Mutating a helical minibinder against 4a-hydroxytetrahydrobiopterin dehydratase

The surface covered by this binder lies near the N-terminus of its target, 4a-hydroxytetrahydrobiopterin dehydratase from Harpellales (the sequence may be just one domain of the protein). It is a mostly helical stretch where greasy side chains sit among polar and charged ones. The binder has 84 residues and lays two helices against it.

Target sequence: MLRNFTTCKKLIMSRNISEFDYKTEIAALVKNGWSVSEGQKELKTEFKFKDHPEAIRFVVEVGTIAEKMGHYPEWSNIYNTVWVKFKSDQPGGVGSSDIKLAQKMQSIAQFKN

Starting design: SPELEREIAQFEREMDEMRKEAWRDELEPMLRKRFREQAKGKGPPDAIRAAEERQIAETQKKFAAGVRKSVDEFVAEVRAEAAQ

Co-folded model of the target and the binder:
Amino acid sequence: MLRNFTTCKKLIMSRNISEFDYKTEIAALVKNGWSVSEGQKELKTEFKFKDHPEAIRFVVEVGTIAEKMGHYPEWSNIYNTVWVKFKSDQPGGVGSSDIKLAQKMQSIAQFKN
Amino acid sequence: SPELEREIAQFEREMDEMRKEAWRDELEPMLRKRFREQAKGKGPPDAIRAAEERQIAETQKKFAAGVRKSVDEFVAEVRAEAAQ
């Protein structure tokens, strides 16, 4: 087919739905160890690194991205472990910025392994 | 070409129908359910209903605008390729 309009229809719709639905994005995060509360009010996980310097490098790298987005996680660090939480009191729960930053954190953590 | 413009027009109509169906059948019910679960007991019922309708209307407009932008970008690419 010179132009695959059928395939493009599905891609365009899926991309635009994911900006508001988040079902696929959240499922992928859950597969990677994230937990999701009822009503999607909370999205949280923990990351474990080799040692404290590795955990700090993760925090710094994510912090740079968070600053550029203007959106920040609730997080804490003890030694090699970083606990992360996104929480929303807004109707509808966690939003697109929460999901996008969570995906970035997951990607960065996986790259360090 | 006249054939390409007919294909584009059909594509645009089909995308508009798909957008309406996706909103009606998938996004709107999910967003309303999510809103109601989070808003339960958190204010006067009339204010909660008004806030829900505002949120749904705003989100519907953003979704429609996003789909239109994606459709316009794709159509522009198709026309540019055909001009080569």

Every complex described here is a model, and every outcome is a prediction drawn from it, not a measurement. Each design adds one mutation to the current lead and is compared with it, the starting design being the first lead. Mutations always refer to the binder.

1. M15W is expected to give a much weaker binder. Met15, on the binder's first helix, lies against the target's Lys9 and Ile12, whereas the tryptophan design has no reliable docked arrangement. The rigid double ring is probably too bulky for a space that flexible methionine can adapt to.

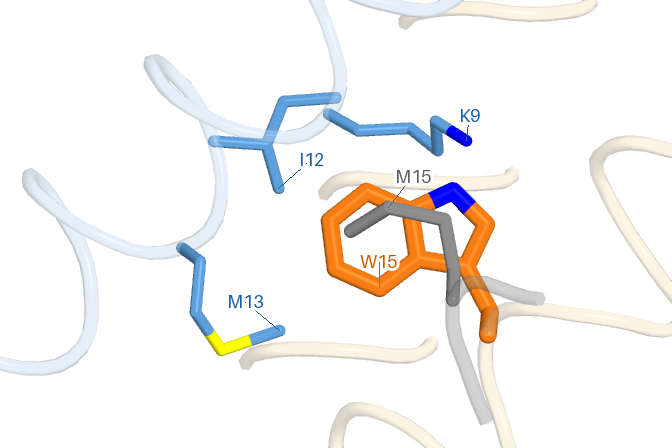
M15W overlaid on the earlier pose near Lys9, Ile12 and Met13, with the old side chain gray, the new one orange and target residues blue. Dashes in these pictures mark polar contacts in a single prediction; the discussion ignores those that don't recur across predictions.

2. V78I makes a poorer predicted binder. Val78, on the second helix, only grazes the target's Arg3, yet with one extra carbon the complex can no longer be modelled with confidence. So marginal a contact does not explain the loss.

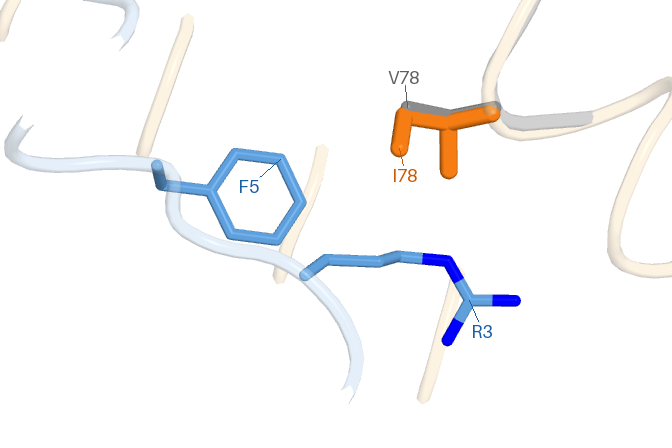
V78I overlaid on the earlier pose, with the target's Arg3 and Phe5.

3. E14Q is predicted to be tolerated. The salt bridge from Glu14, on the first helix, to the target's Lys9 becomes a hydrogen bond, and binder Gln38 picks up a contact with target Gly39. A neutral polar partner seems to serve the lysine about as well as a charged one. With no clear gain, the lead keeps Glu14.

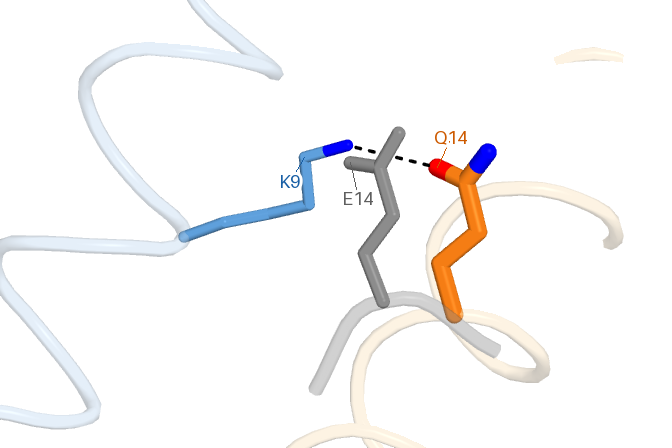
E14Q beside the target's Lys9.

4. With S70F, the modelled interface deteriorates sharply. Ser70, on the second helix, touches the target's Ile12 and hydrogen-bonds to its Asn16. Phenylalanine cannot make that bond and needs far more room, either of which could be why this design finds no dependable placement.

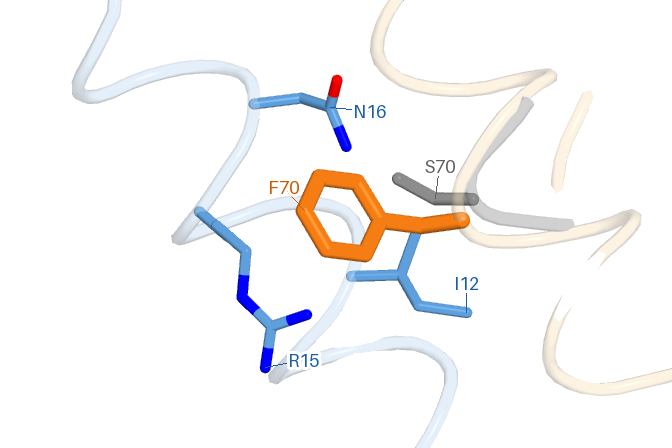
S70F overlaid on the earlier pose, with the target's Ile12, Arg15 and Asn16.

5. A22I is predicted to be damaging. Ala22, on the first helix, rests against the target's Met13 and Ile17, and with isoleucine the binder's position becomes uncertain. Hydrophobic neighbours might seem to suit a larger hydrophobic residue, but there may be little room here for a branched side chain.

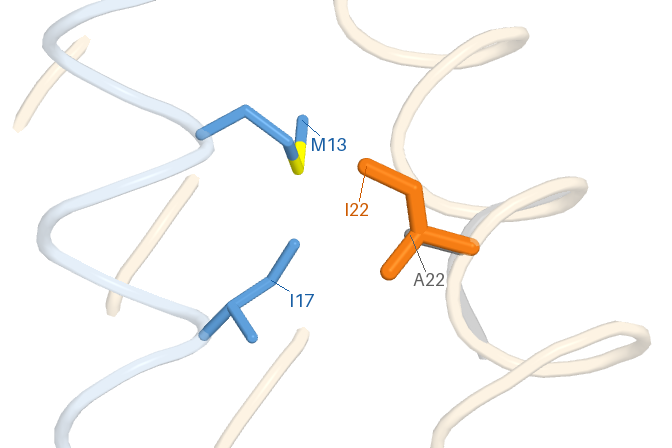
A22I overlaid on the earlier pose, with the target's Met13 and Ile17.

6. M15F is expected to give a stronger binder, and it becomes the current lead. Phe15 keeps methionine's contacts with the target's Lys9 and Ile12 and adds Met13. The packing also shifts further along: binder Trp23 and Leu31 now meet target Phe20, while binder Ala22 eases away from Met13 and Ile17, and binder Phe63 loses Ile17. Set beside M15W, this suggests a space that one aromatic ring fills well and a double ring overfills.

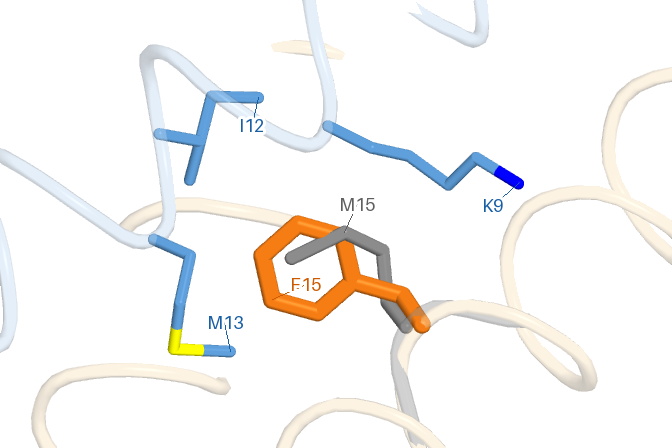
M15F with the target's Lys9, Ile12 and Met13, the old binder laid onto the new pose.

7. F74E yields a far poorer predicted binder. In the current lead, Phe74 on the second helix covers the target's Phe5, Cys8 and Ile12, while the glutamate design does not dock convincingly. Burying a charge against this nonpolar patch would mean stripping away its water with no partner to compensate.

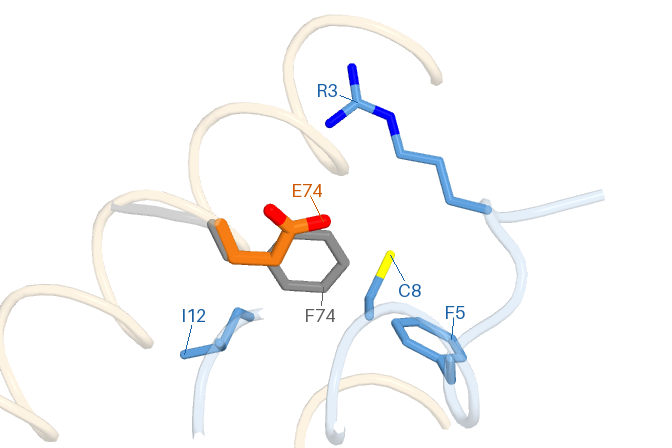
F74E overlaid on the earlier pose, with the target's Arg3, Phe5, Cys8 and Ile12.

8. K42N leaves the modelled interface essentially unchanged. Position 42 is in a binder loop, where neither lysine nor asparagine makes a lasting contact with the target. Swapping polar residues away from the interface plausibly matters little, and the mutation is not carried forward.

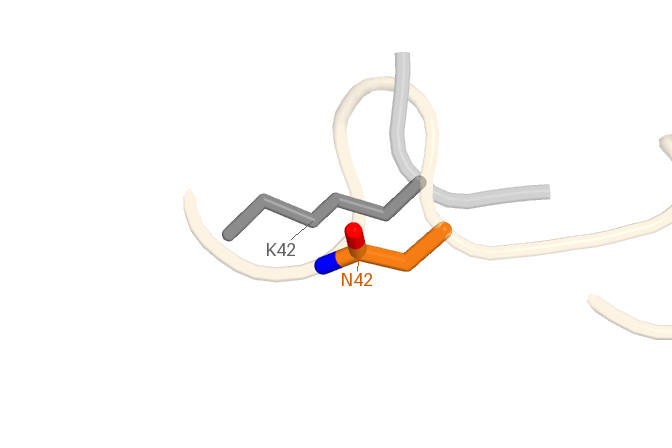
K42N, with no target residue near enough to show.

9. W23M is predicted to be severely damaging. Trp23, on the first helix, has leaned on the target's Phe20 since M15F was adopted, and with methionine no trustworthy complex emerges. A slim, flexible chain probably cannot replace the broad aromatic face, which may also help brace the binder's own helices.

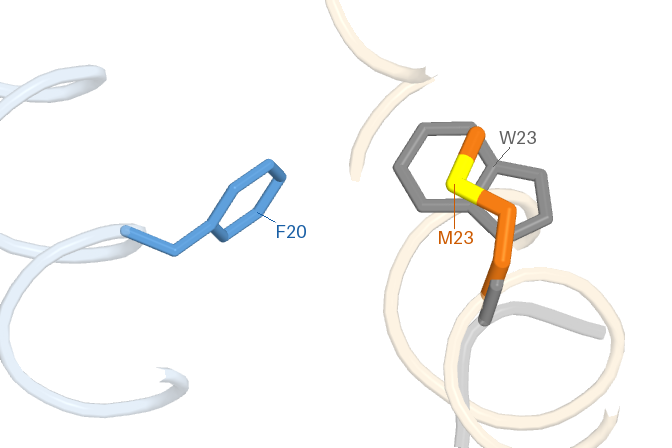
W23M overlaid on the earlier pose, with the target's Phe20.

10. A22E is expected to produce a much weaker binder. Ala22 now only brushes the target's Met13 and Ile17, but glutamate here leaves the binding geometry unresolved. Together with A22I, this suggests that the position needs to stay small, and a charge beside two hydrophobic residues probably adds to the cost.

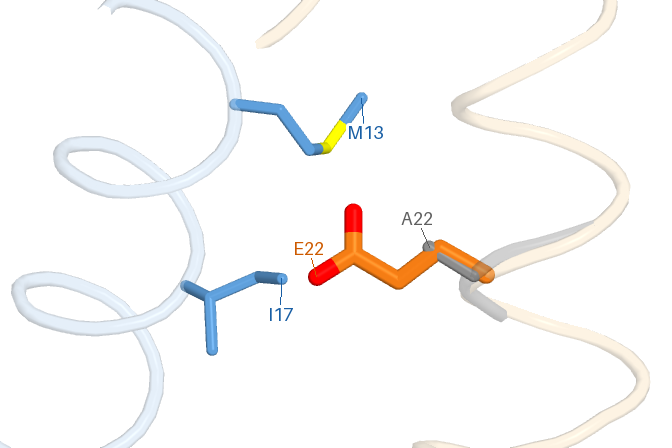
A22E overlaid on the earlier pose, with the target's Met13 and Ile17.

11. The modelled interface deteriorates badly with F63V. Phe63, on the second helix, presses against the target's Asn16 and Phe20, and the valine design has no well-defined position on the target. Valine is hydrophobic but much shorter, so it likely leaves a gap where the ring was. It is also less comfortable in a helix.

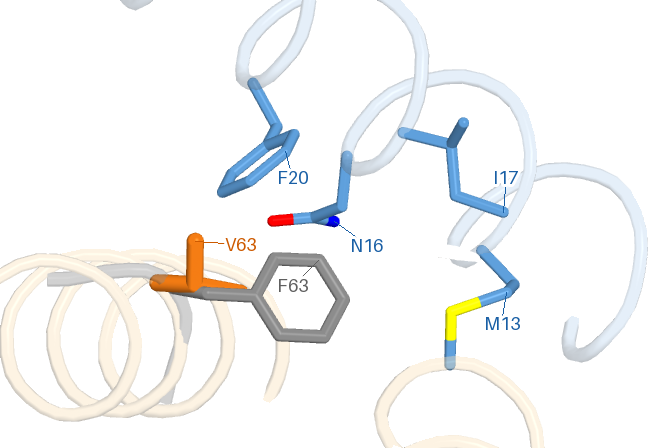
F63V overlaid on the earlier pose, with the target's Met13, Asn16, Ile17 and Phe20.

12. S70D gives a much poorer predicted binder. In the current lead, Ser70 still hydrogen-bonds to the target's Asn16, and with aspartate the docking is no longer credible. Aspartate can accept hydrogen bonds, but it is larger, charged and normally unable to donate one. Since phenylalanine also fares badly, the site seems to favor a small, neutral, polar side chain.

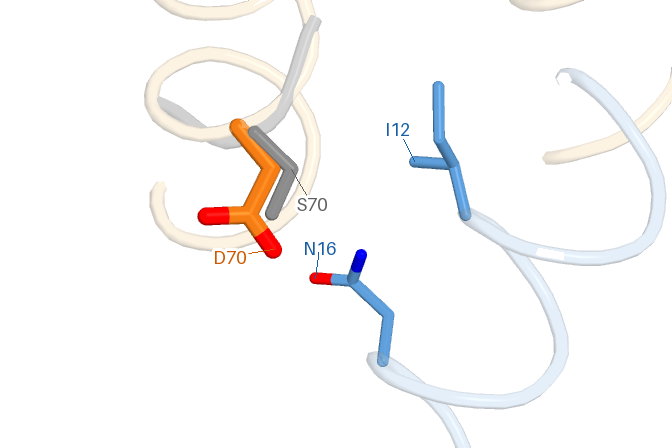
S70D overlaid on the earlier pose, with the target's Ile12 and Asn16.

13. R19M is predicted to be tolerated, with no clear benefit. Arg19, on the first helix, hardly reaches the target's Met13, whereas methionine settles against it, and binder Val78 gains a contact with target Phe5. The added packing may be too peripheral to matter. The current lead retains Arg19.

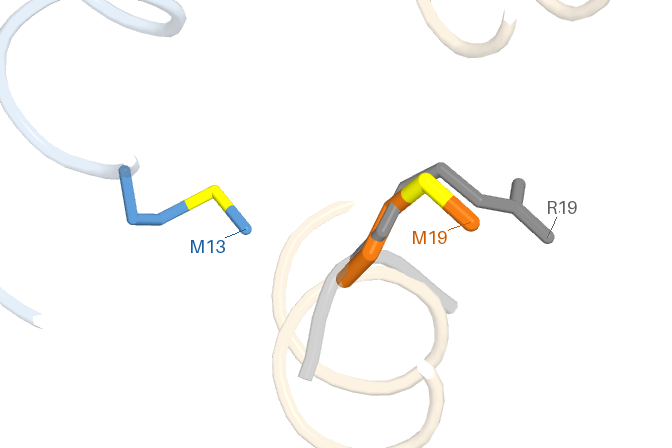
R19M beside the target's Met13.

14. F74W is expected to be a weaker binder. Tryptophan touches the same target residues as phenylalanine, namely Phe5, Cys8 and Ile12, so the contacts alone do not account for the decline. The loss is milder than with glutamate, which suggests that the patch suits an aromatic ring but fits the smaller one better.

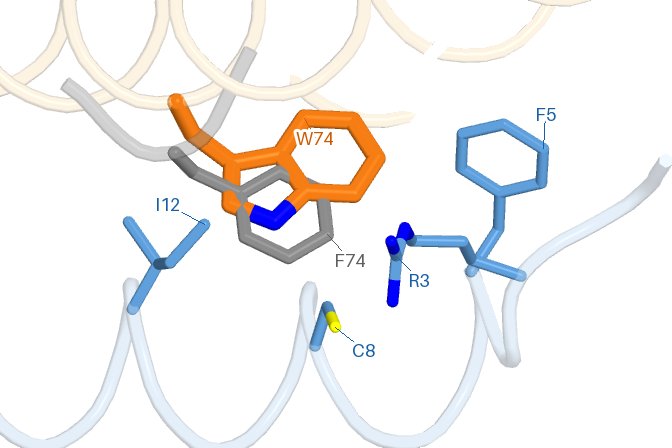
F74W with the target's Arg3, Phe5, Cys8 and Ile12.

15. With G66I, the modelled interface improves, and this design takes over as the current lead. Gly66, on the second helix, has no side chain and scarcely meets the target's Asn16. Isoleucine reaches Asn16, Glu19 and Phe20, while binder Phe63 regains target Ile17 and binder Phe74 touches target Arg3. The new side chain apparently fills vacant space, and replacing a flexible glycine may also steady the helix.

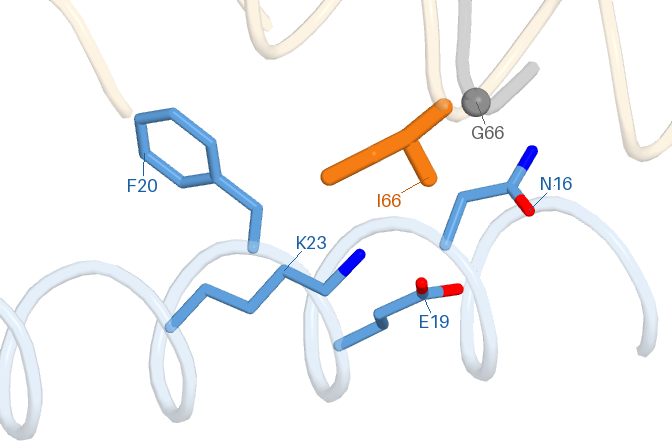
G66I with the target's Asn16, Glu19, Phe20 and Lys23.

16. Q38R is predicted to be advantageous, and it joins M15F and G66I in the current lead. Gln38, late in the first helix, has no persistent target contact, but arginine forms a salt bridge with the target's Glu25. One turn away, binder Arg34 now pairs with target Asp21 and lies against Glu25. Binder Leu27 also regains target Ile17, although the contact between Phe74 and Arg3 disappears. A long, positive side chain seems to anchor this end of the helix to an acidic patch.

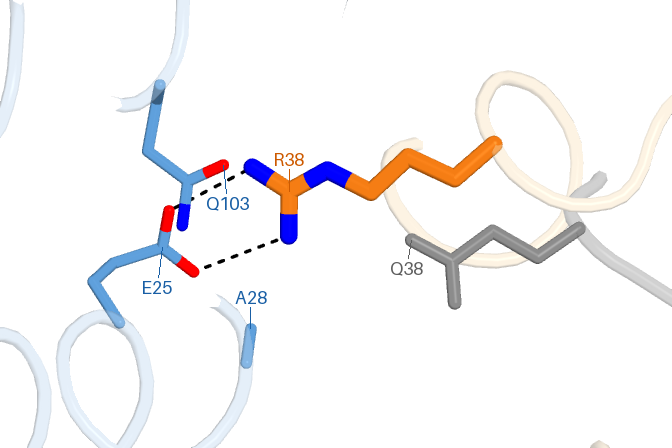
Q38R with the target's Glu25, Ala28 and Gln103.

17. R38L makes a poorer predicted binder, so the lead keeps Arg38. Leucine loses the salt bridge to the target's Glu25 and finds no other partner. Binder Arg34 also lets go of Asp21 and Glu25, and binder Leu27 of Ile17. These contacts arrive and leave with Arg38, which supports the inference that its charge and reach hold this region in place.

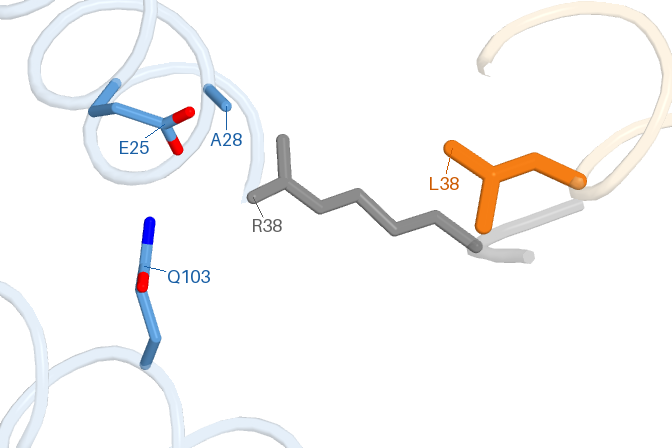
R38L with the target's Glu25, Ala28 and Gln103.

18. K40R is expected to bind about as well as the current lead and is not adopted. Both side chains are positive, and from this binder loop neither engages the target consistently. The swap has no obvious way to alter the interface.

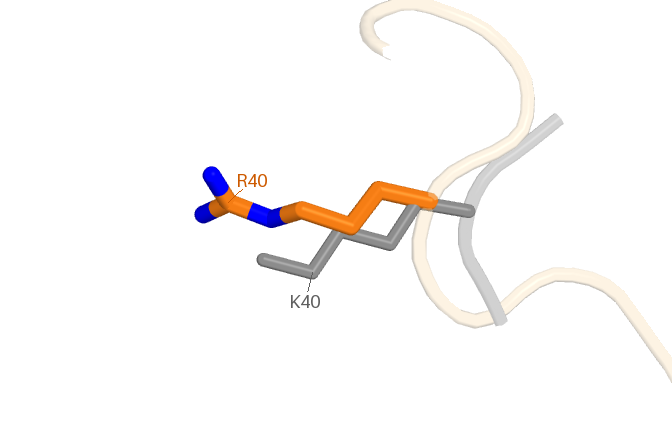
K40R, with no target residue within drawing range.

The best design overall is design 16, carrying M15F/Q38R/G66I. It is a far better predicted binder than the starting design, and its interface is modelled with confidence.

Final design: SPELEREIAQFEREFDEMRKEAWRDELEPMLRKRFRERAKGKGPPDAIRAAEERQIAETQKKFAAIVRKSVDEFVAEVRAEAAQ

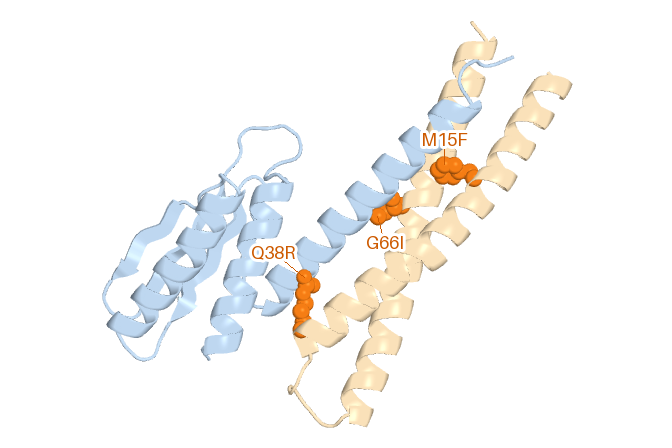
The final complex, with the target pale blue, the binder pale orange and the side chains that differ from the start as orange spheres.

Against this target, the predictions favor well-fitted hydrophobic packing with polar partners at either end. Phenylalanine is preferred at binder position 74, over the target's Phe5, Cys8 and Ile12, and at position 15, over its Lys9, Ile12 and Met13. The target's Phe20 is a hub that suits large aromatics at binder positions 23 and 63 and a hydrophobic residue such as isoleucine at 66. Binder Phe11, Met18, Leu27, Leu31, Thr59 and Val67 add packing, though their roles are not tested by mutation.

On the polar side, the models favor serine at binder position 70 for the target's Asn16, and either glutamate or glutamine at 14 for its Lys9. Arginine at 38, accompanied by Arg34, suits the acidic patch formed by the target's Asp21 and Glu25. The swaps tried at binder position 19 and loop positions 40 and 42 make little difference.

The predictions argue against tryptophan at binder position 15 or 74, smaller side chains at 23 or 63, larger ones at 22 or 70, isoleucine at 78 and leucine at 38. They especially disfavor a negative charge at 22, 70 or 74, where the binder faces uncharged parts of the target.